The target is the single-stranded DNA-binding protein from Demequina, of which the chain shown may be only one domain.

Target sequence: MFRTRASLSGFIVSEPALTATERGDARLYVRVGQEHFHRGEDGSFTPLEPTFHDLVVFGRTAERAAEHLAKGDRFIAEGRIRRFTRVGTDGVETDAEEFVAARIGHDVARTSYTVERARRAKQEAPAAPEETATQPTPPTLTA

Starting binder: GEAEMAELVELLVEAANPEHFDIAEARLRDMDERELNEFIAFAERRVRRLSPSEKRQVLETMEVIAEDLAEEHDFSGFLAFLEREVNQ

A model of the two together, with the target as the first chain:
């Protein structure tokens, strides 16, 4: 039986921002974009305005993504769409959504890189990253 | 430590809050086998003392997490335990 989860692909539009949650867990925030096209009745394709979305990652994956992803990169992520209410500084509630990625990587067709394979690479314990980033306010949870 | 494991159980109980869910899932994803076995042993003792509604919340949360993390971890024994606790 196929296991199904949501996927998202696109391009990174903001500098990835790594912070810690109130409980001390690593959290990566990045703004991402998707290109869209309209197929006309004559078979032509017309570009539409890109859409932009919030993407978040937690834990070790967030730390590694901060080291390897940059603005402009093409990516593929697996995770879920999270919908919630955001409360602004004026107290006004607005609907928001974000993609919470469990897995994320570069789109290999659109990225040039080398792969260091774990069985051939020296295993070293990674140092914990310093957490000094400022980022947009994380979404307020609606419980 | 025990405090960290207790906090993770609390996050699982409170995972109707999406951020608590996301943090709990990430912490479980990041565990190695030893850490996971230690957590499961602790969690089994802690869950027995939860209310029926809290036990049900932990089961529902872990059903989703176990599916999401099926490539990282085998939660089948813990799920069977939770199902027994909820159905007694």

Every structure here, and every verdict that a change strengthens, weakens or preserves binding, comes from computation and not from an experiment.

### Mutant 1: P18Q with E25W

P18Q and E25W together are predicted to render the binder less potent at binding the target than the parent, meaning the best design so far, which here is the starting binder. P18 sits in the loop after helix 1, against target R82, and Q18 keeps that contact. E25, on helix 2, forms a salt bridge with target R80, whereas W25 lies against target A102 instead. Salt bridges from binder D22 to target R82 and from binder D68 to target R80 also disappear. A likely reason is the lost charge pairing, since tryptophan cannot replace a glutamate's negative charge beside an arginine. The parent is unchanged.

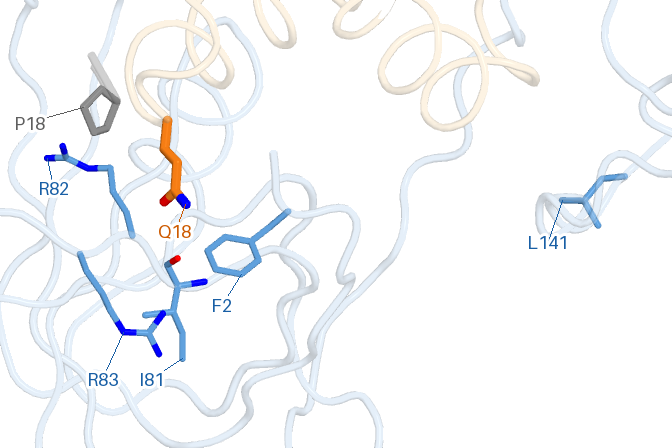
Close-up of P18Q near target residues I81, R82 and R83, with the old side chain gray, the new one orange and the target blue. Each close-up shows one of several predicted models, with close polar atoms joined by dashes; the text counts only contacts that most of the models share.

### Mutant 2: I23L with E72R

Introduce I23L and E72R and what you get is no real predicted shift in binding. I23, on helix 2, touches target T21, D25 and F58; L23 keeps D25 and F58 but loses T21. Both side chains are greasy and similar in size, which probably makes this a mild exchange. On helix 4, E72 gives up its salt bridge with target R103, and R72 ends up near target R60, a like charge. The backbone hydrogen bond from binder E67 to target R5 goes too. Why these losses cost nothing overall, the contacts don't explain. Neither replacement is carried forward.

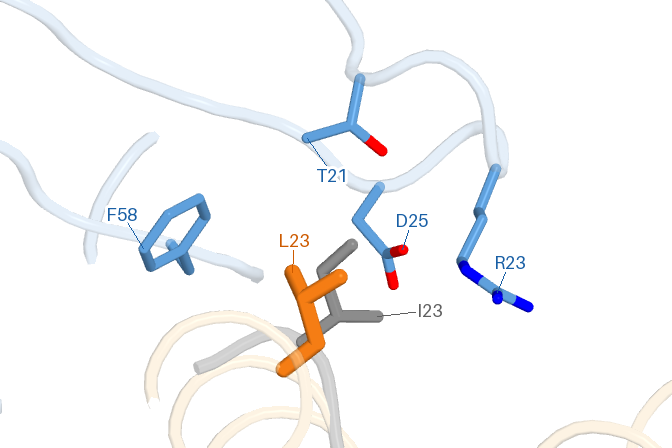
Close-up of I23L beside target residues T21, D25 and F58.

### Mutant 3: D22N with R27M

The binder with D22N and R27M should, by prediction, bind the target far less avidly than the parent. Both positions are on helix 2. In the parent, D22 contacts target F58 and V100 and makes a salt bridge with target R82, while R27 makes one with target D25. The model can't place the mutant reliably on the target, so there are no new contacts to read. Both replacements remove a charge that had an opposite partner, which may be why the prediction drops, but the pair can't be separated. The parent stays.

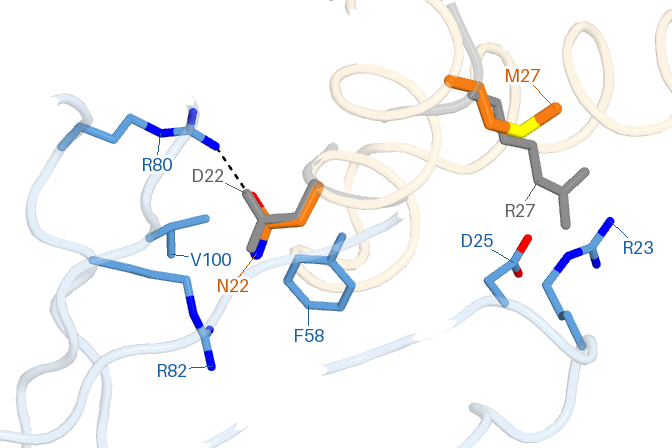
Close-up of D22N and R27M, with target residues D25, F58, R82 and V100.

### Mutant 4: P18M with E67Y

According to the structural model, P18M with E67Y decreases binding to the target. M18, in the loop, still rests against target R82. On helix 4, Y67 keeps its contact with target R3, but the backbone hydrogen bond that residue 67 made to target R5 is gone. Further losses lie elsewhere: the salt bridges from binder D22 to target R82, and from binder E25 and D68 to target R80. The decline probably reflects this thinner set of charge pairs, though which replacement disturbs them is unclear. The parent stays as it was.

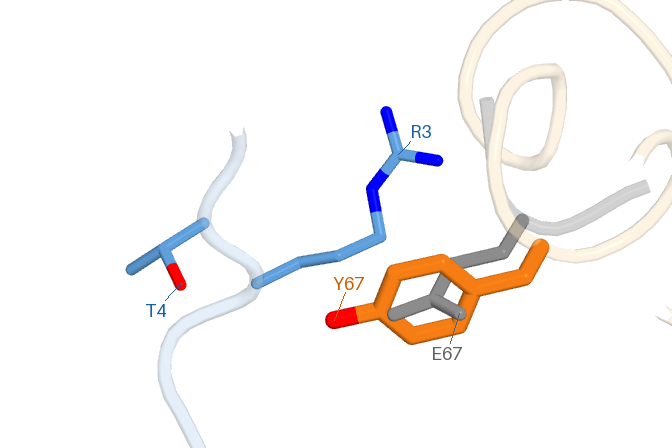
Close-up of E67Y beside target residues R3 and T4.

### Mutant 5: L11E with D22E

The L11E and D22E variant of this binder is predicted to be a much weaker binder than the parent. L11, on helix 1, lies against target R23, and D22, on helix 2, touches target F58 and V100 while pairing with target R82. No dependable placement emerges for the mutant, so the fate of these contacts is unknown. D22E keeps the negative charge but adds length, so charge alone may not be enough at position 22. L11E changes at the same time, however, and could be responsible. Neither is kept.

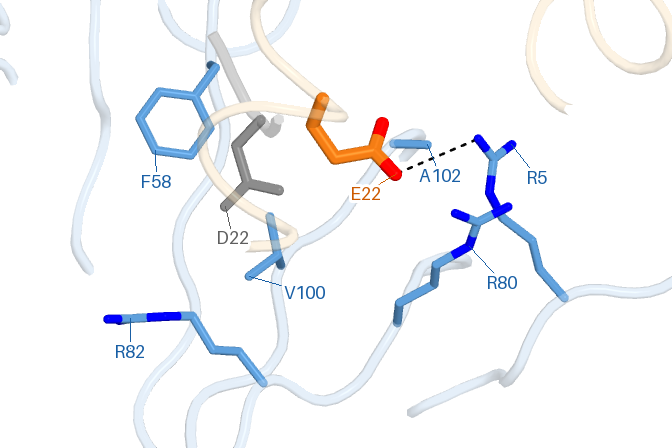
Close-up of D22E, with target residues F58, R80, R82 and V100.

### Mutant 6: L11A with D22Q

L11A and D22Q are predicted to render the binder far less potent at binding the target. The same two parent residues are altered: L11, against target R23, and D22, which reaches target F58, V100 and R82. Alanine is much smaller than leucine, and glutamine has no charge to pair with an arginine. Either loss could plausibly hurt, but the modelled complex is too uncertain to show what becomes of the contacts. The two effects remain tangled, and the parent is retained.

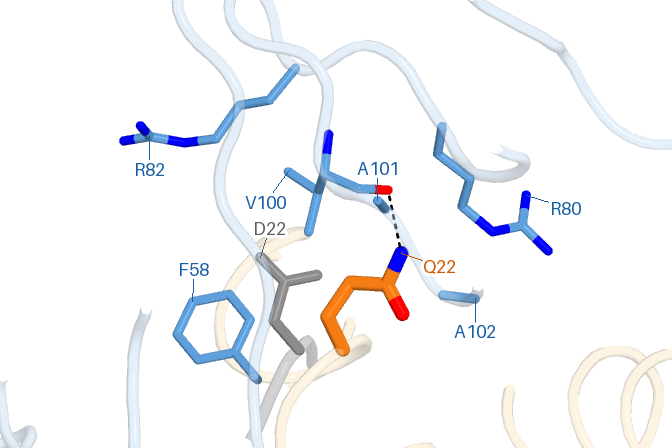
Close-up of D22Q, with target residues F58, R80, R82 and V100.

### Mutant 7: P18E with E19V

Introduce P18E and E19V and what you get is a predicted decline in binding. Both residues are in the loop between helices 1 and 2. E18 only grazes target R80 and R82, without a salt bridge to either. E19 has a faint contact with target T21, and V19 has an equally faint one with target R82. Meanwhile, binder D22 loses its salt bridge with target R82 and its contact with target V100, and binder E25 loses its salt bridge with target R80. The new glutamate seems not to make up for the charge pairs that vanish. The parent is unchanged.

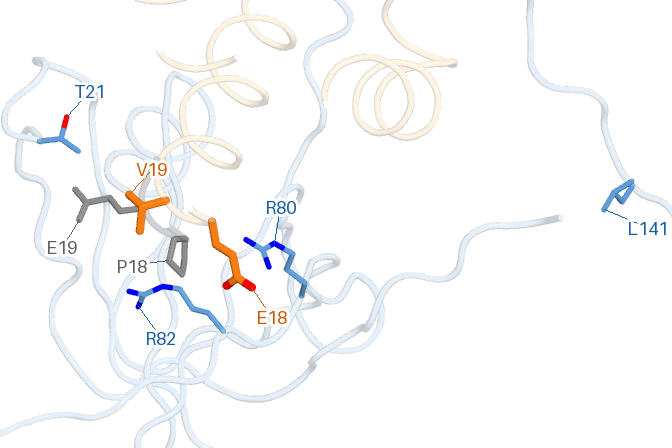
Close-up of P18E and E19V, with target residues T21, R80 and R82.

### Mutant 8: E19L with D30V

The binder with E19L and D30V should, by prediction, bind the target far less avidly than the parent. E19, in the loop, has only a slight contact with target T21. D30, on helix 2, does more: it lies against target R60, and both its side chain and its own backbone hydrogen-bond with that residue. Valine's side chain can neither hydrogen-bond nor carry charge, a plausible reason for the drop. The model finds no trustworthy placement, though, and E19L may contribute. Neither replacement goes forward.

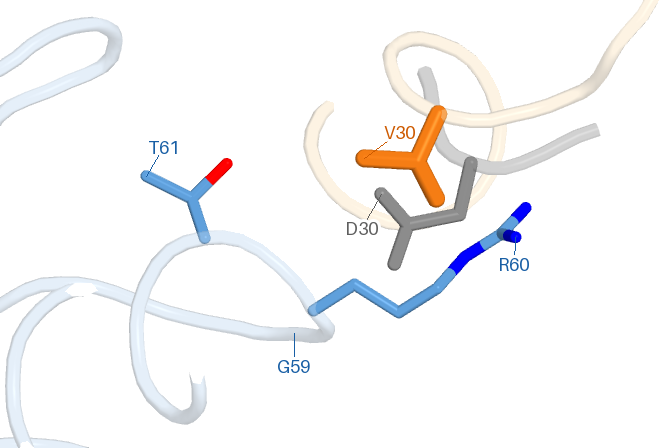
Close-up of D30V beside target residues G59, R60 and T61.

### Mutant 9: L11S with D30N

According to the structural model, L11S with D30N greatly decreases binding to the target. L11 is the helix 1 leucine against target R23, and D30 is the helix 2 aspartate engaged with target R60. Asparagine is close to aspartate in size and can still hydrogen-bond, but it has no negative charge to offer an arginine. Serine is smaller and more polar than leucine. Either change may matter, and with the mutant's placement unresolved, the contacts can't say which. The parent stays.

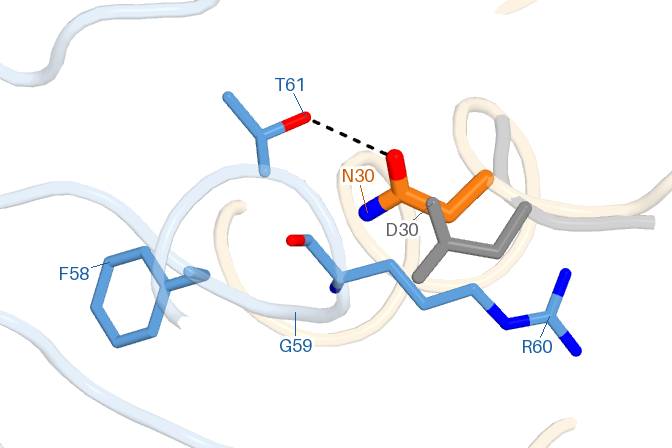
Close-up of D30N, with target residues F58, G59, R60 and T61.

### Mutant 10: E7D with E10Q

The E7D and E10Q variant of this binder is predicted to be a stronger binder than the parent. Both positions are on helix 1. D7 keeps everything E7 had, namely contact and a salt bridge with target R23. E10 has no steady contact with the target, while Q10 lightly touches target R23. Elsewhere, binder E19 now reaches target F58 and binder H20 hydrogen-bonds to target R23, although binder R27 comes near that same arginine and the backbone hydrogen bond from binder E67 to target R5 is lost. The gains around R23 and F58 may explain the improvement, but not which replacement brings it. Both are carried forward, so the parent now has D7 and Q10.

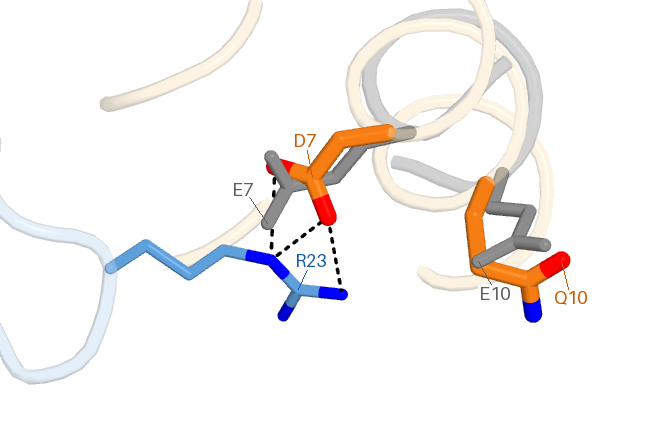
Close-up of E7D and E10Q beside target residue R23.

### Mutant 11: A26V with E72D

A26V and E72D are predicted to render the binder far less potent at binding the target. On helix 2, V26 still touches target F58, as A26 does. On helix 4, D72 keeps the salt bridge with target R103. The losses are nearby: binder E19 leaves target F58, and binder I23 leaves both D25 and F58. Binder R29 gains a hydrogen bond to the backbone of target A102. Valine is bulkier than alanine and may crowd its neighbors off F58, though the pairing with E72D leaves this unproven. The parent keeps A26 and E72.

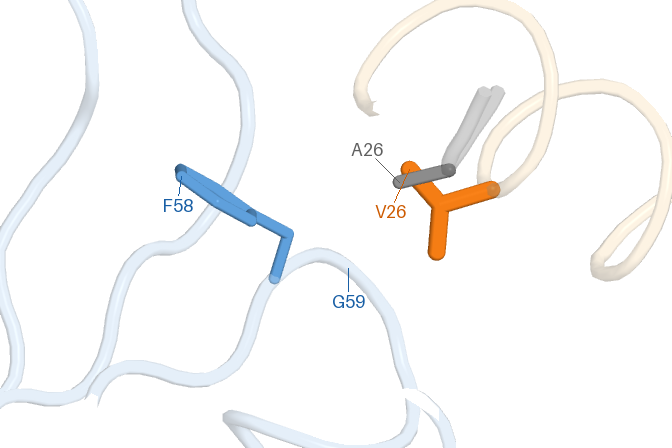
Close-up of A26V beside target residues F58 and G59.

### Mutant 12: E14A with F21N

Introduce E14A and F21N and what you get is a predicted decline in binding. E14, on helix 1, forms a salt bridge with target R23, and F21, on helix 2, lies against target R80. Neither A14 nor N21 keeps a steady contact. Binder H20 also loses its hydrogen bond to target R23, and binder R29 its contact with target A102. There are gains, including salt bridges from binder E19 to target R27 and from binder D30 to target R60, but they apparently don't compensate for two contacts given up outright. The parent stays.

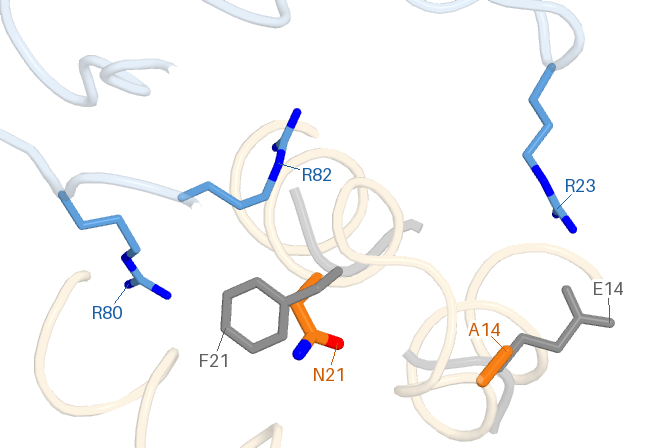
Close-up of E14A and F21N, with target residues R23, R80 and R82.

### Mutant 13: L11F with R27F

The binder with L11F and R27F should, by prediction, bind the target far less avidly than the parent. L11 touches target R23. R27, on helix 2, pairs with target D25 while sitting close to target R23, a like charge. Phenylalanine at 27 would relieve that repulsion but also end the salt bridge, and the second effect may dominate. At 11, the replacement is still greasy, only larger. With no reliable placement for the mutant, the two can't be told apart, and neither is adopted.

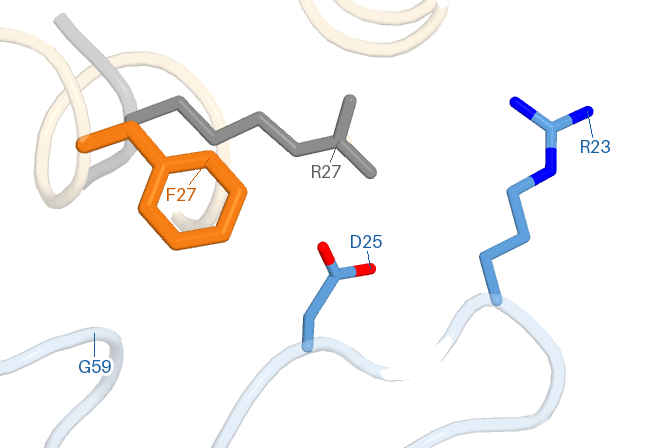
Close-up of R27F, with target residues R23, D25 and G59.

### Mutant 14: D7Y with P18E

According to the structural model, D7Y with P18E decreases binding to the target. Y7 still touches target R23 but, being uncharged, loses the salt bridge. E18 gains a salt bridge with target R80 and keeps contact with target R82, yet the backbone hydrogen bond from position 18 to R82 is lost. Binder L11 and E14 also let go of target R23, and binder E19 of target F58. Weaker engagement of R23 is a reasonable explanation, with P18E as a possible contributor. The parent keeps D7 and P18.

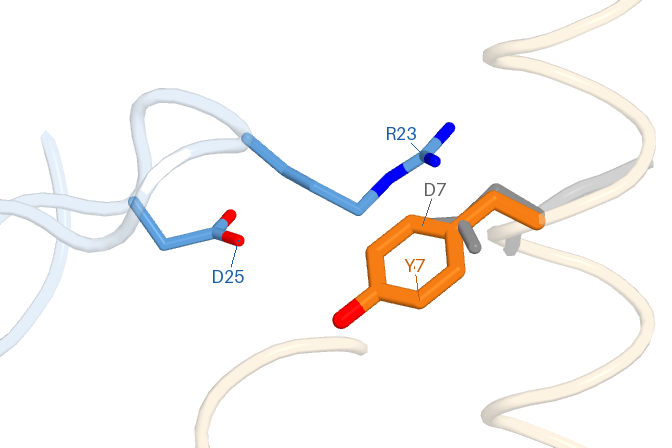
Close-up of D7Y beside target residues R23 and D25.

### Mutant 15: Q10E with A26I

The Q10E and A26I variant of this binder is predicted to be a much weaker binder than the parent. Q10 has only a light contact with target R23, and E10 simply restores the starting residue. A26 lies against target F58, where isoleucine is considerably larger. The model doesn't settle on a placement, so no contacts can be compared. Since the starting binder had E10 and was still placed well, the added bulk at 26 is the likelier problem, though this remains an inference. The parent is unchanged.

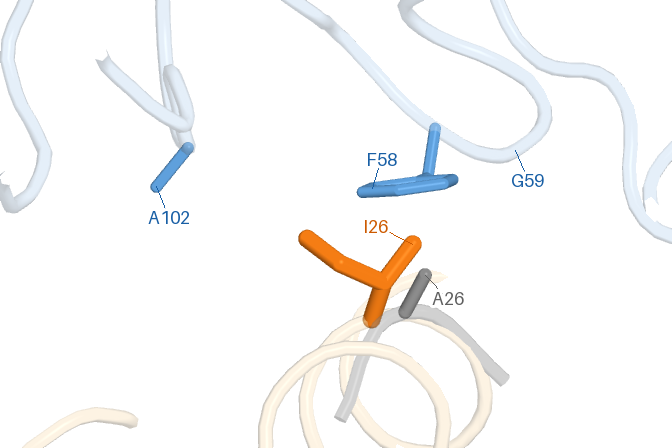
Close-up of A26I, with target residues F58, G59 and A102.

### Mutant 16: E25W with A26V

E25W and A26V are predicted to render the binder far less potent at binding the target. W25 trades the salt bridge with target R80 for contact with target A102, while V26 stays against target F58. Around them, binder E19 and I23 lose F58, and binder H20 loses its hydrogen bond to target R23. Binder R27 and R29 pick up new hydrogen bonds, to the backbone of target R23 and to target T61. The larger side chains may be displacing useful neighbors, but the two can't be judged separately. The parent stays.

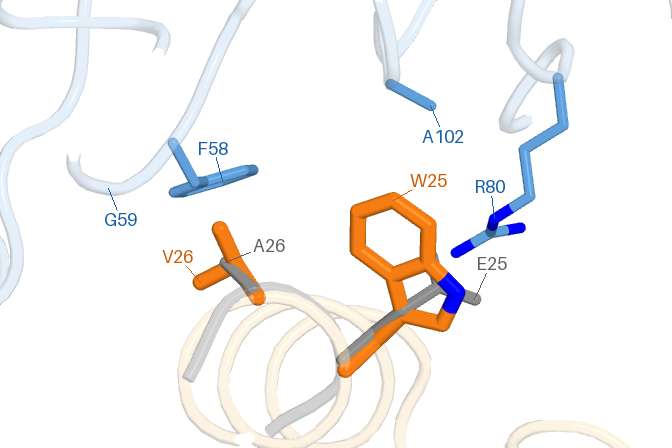
Close-up of E25W and A26V, with target residues F58, R80 and A102.

### Mutant 17: L11V with R27S

Introduce L11V and R27S and what you get is a large predicted decline in binding. V11 still touches target R23. S27 has only a slight contact with target D25, and the salt bridge is gone, as expected of a short, uncharged side chain. Binder D7 loses its packing against target R23, binder H20 its hydrogen bond there, and binder I23 its contact with target T21. One gain, a hydrogen bond from binder R29 to the backbone of target F58, doesn't offset this. The lost charge pair at 27 is a likely factor, not an isolated one. The parent is kept.

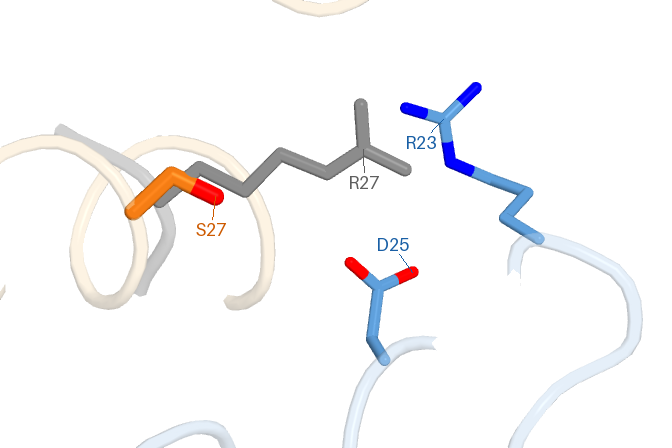
Close-up of R27S beside target residues R23 and D25.

### Mutant 18: L12M with P18G

The binder with L12M and P18G should, by prediction, bind the target more avidly than the parent. Position 12, on helix 1, has no steady target contact before or after. In the loop, G18 gives up the proline's packing against target R82 but keeps the backbone hydrogen bond to it. Next door, binder E19 gains a salt bridge with target R27, despite sitting near target E98, and binder R29 gains a hydrogen bond to the backbone of target F58. Binder H20 and D22 lose their links to target R23 and R82. The new E19 pairing may help, but the credit can't be divided. Both replacements are carried forward, and the parent now has D7, Q10, M12 and G18.

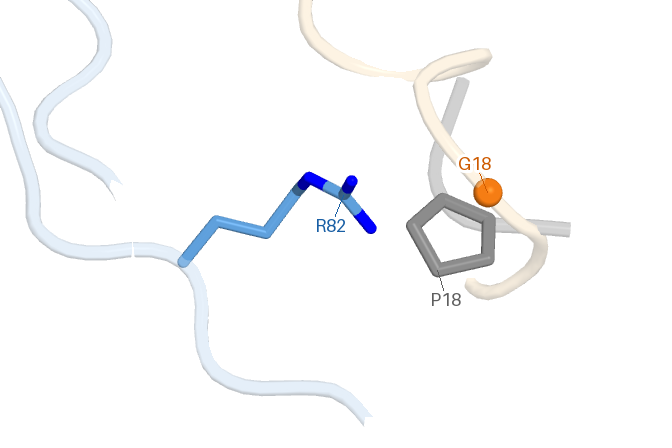
Close-up of P18G beside target residue R82.

### Mutant 19: Q57M with V64G

According to the structural model, Q57M with V64G leaves binding to the target essentially unaffected. Both residues are on helix 4, and neither has a steady target contact before or after replacement, which fits the result. The one recorded loss is the contact between binder F21 and target R80, and it has no visible cost. Neither replacement is adopted.

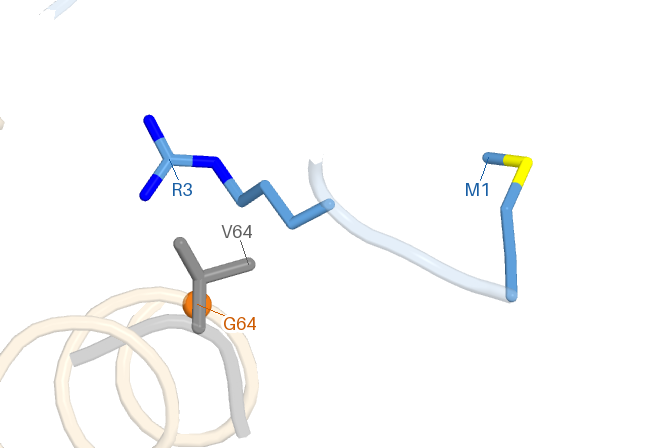
Close-up of V64G, with target residues M1 and R3 nearby.

### The final design

The best design is therefore the parent from mutant 18, carrying E7D, E10Q, L12M and P18G. It is predicted to bind far more strongly than the starting binder.

Final binder: GEAEMADLVQLMVEAANGEHFDIAEARLRDMDERELNEFIAFAERRVRRLSPSEKRQVLETMEVIAEDLAEEHDFSGFLAFLEREVNQ

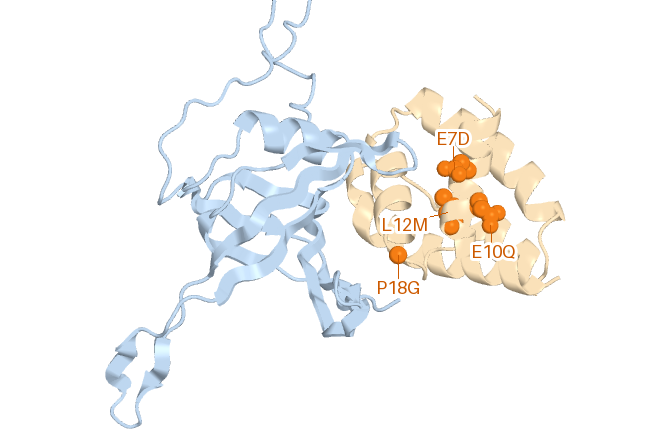
The whole final complex, with the target pale blue, the binder pale orange and the side chains that differ from the start shown as orange spheres.

### What this target wants from a binder

The target's surface here is rich in arginine, and the predictions favor meeting it with well-placed negative charge. On helix 1, aspartate at 7 and glutamate at 14 pair with target R23; tyrosine at 7 and alanine at 14 each came with a predicted decline. On helix 2, D22 and D30 look the most demanding. Asparagine, glutamate and glutamine at 22, and valine and asparagine at 30, all accompanied large predicted losses, though always alongside another replacement. R27 offers the opposite charge to target D25, and no uncharged substitute tried there did well.

Small and greasy contacts matter too. Alanine at 26 fits against target F58, and valine or isoleucine there went with large predicted losses every time. Leucine at 11 is best left alone, since all five substitutes fared badly in company. Position 23 seems to accept isoleucine or leucine.

In the loop, glycine at 18 is the only replacement that accompanied a gain, while glutamine, methionine and glutamate did not. On helix 4, E72 pairs with target R103, yet arginine there cost nothing overall, so that salt bridge may be less critical. What to avoid, then, is extra bulk facing F58, and neutral side chains where an acid meets an arginine. Because every mutant carried two replacements, these remain leanings and not proofs.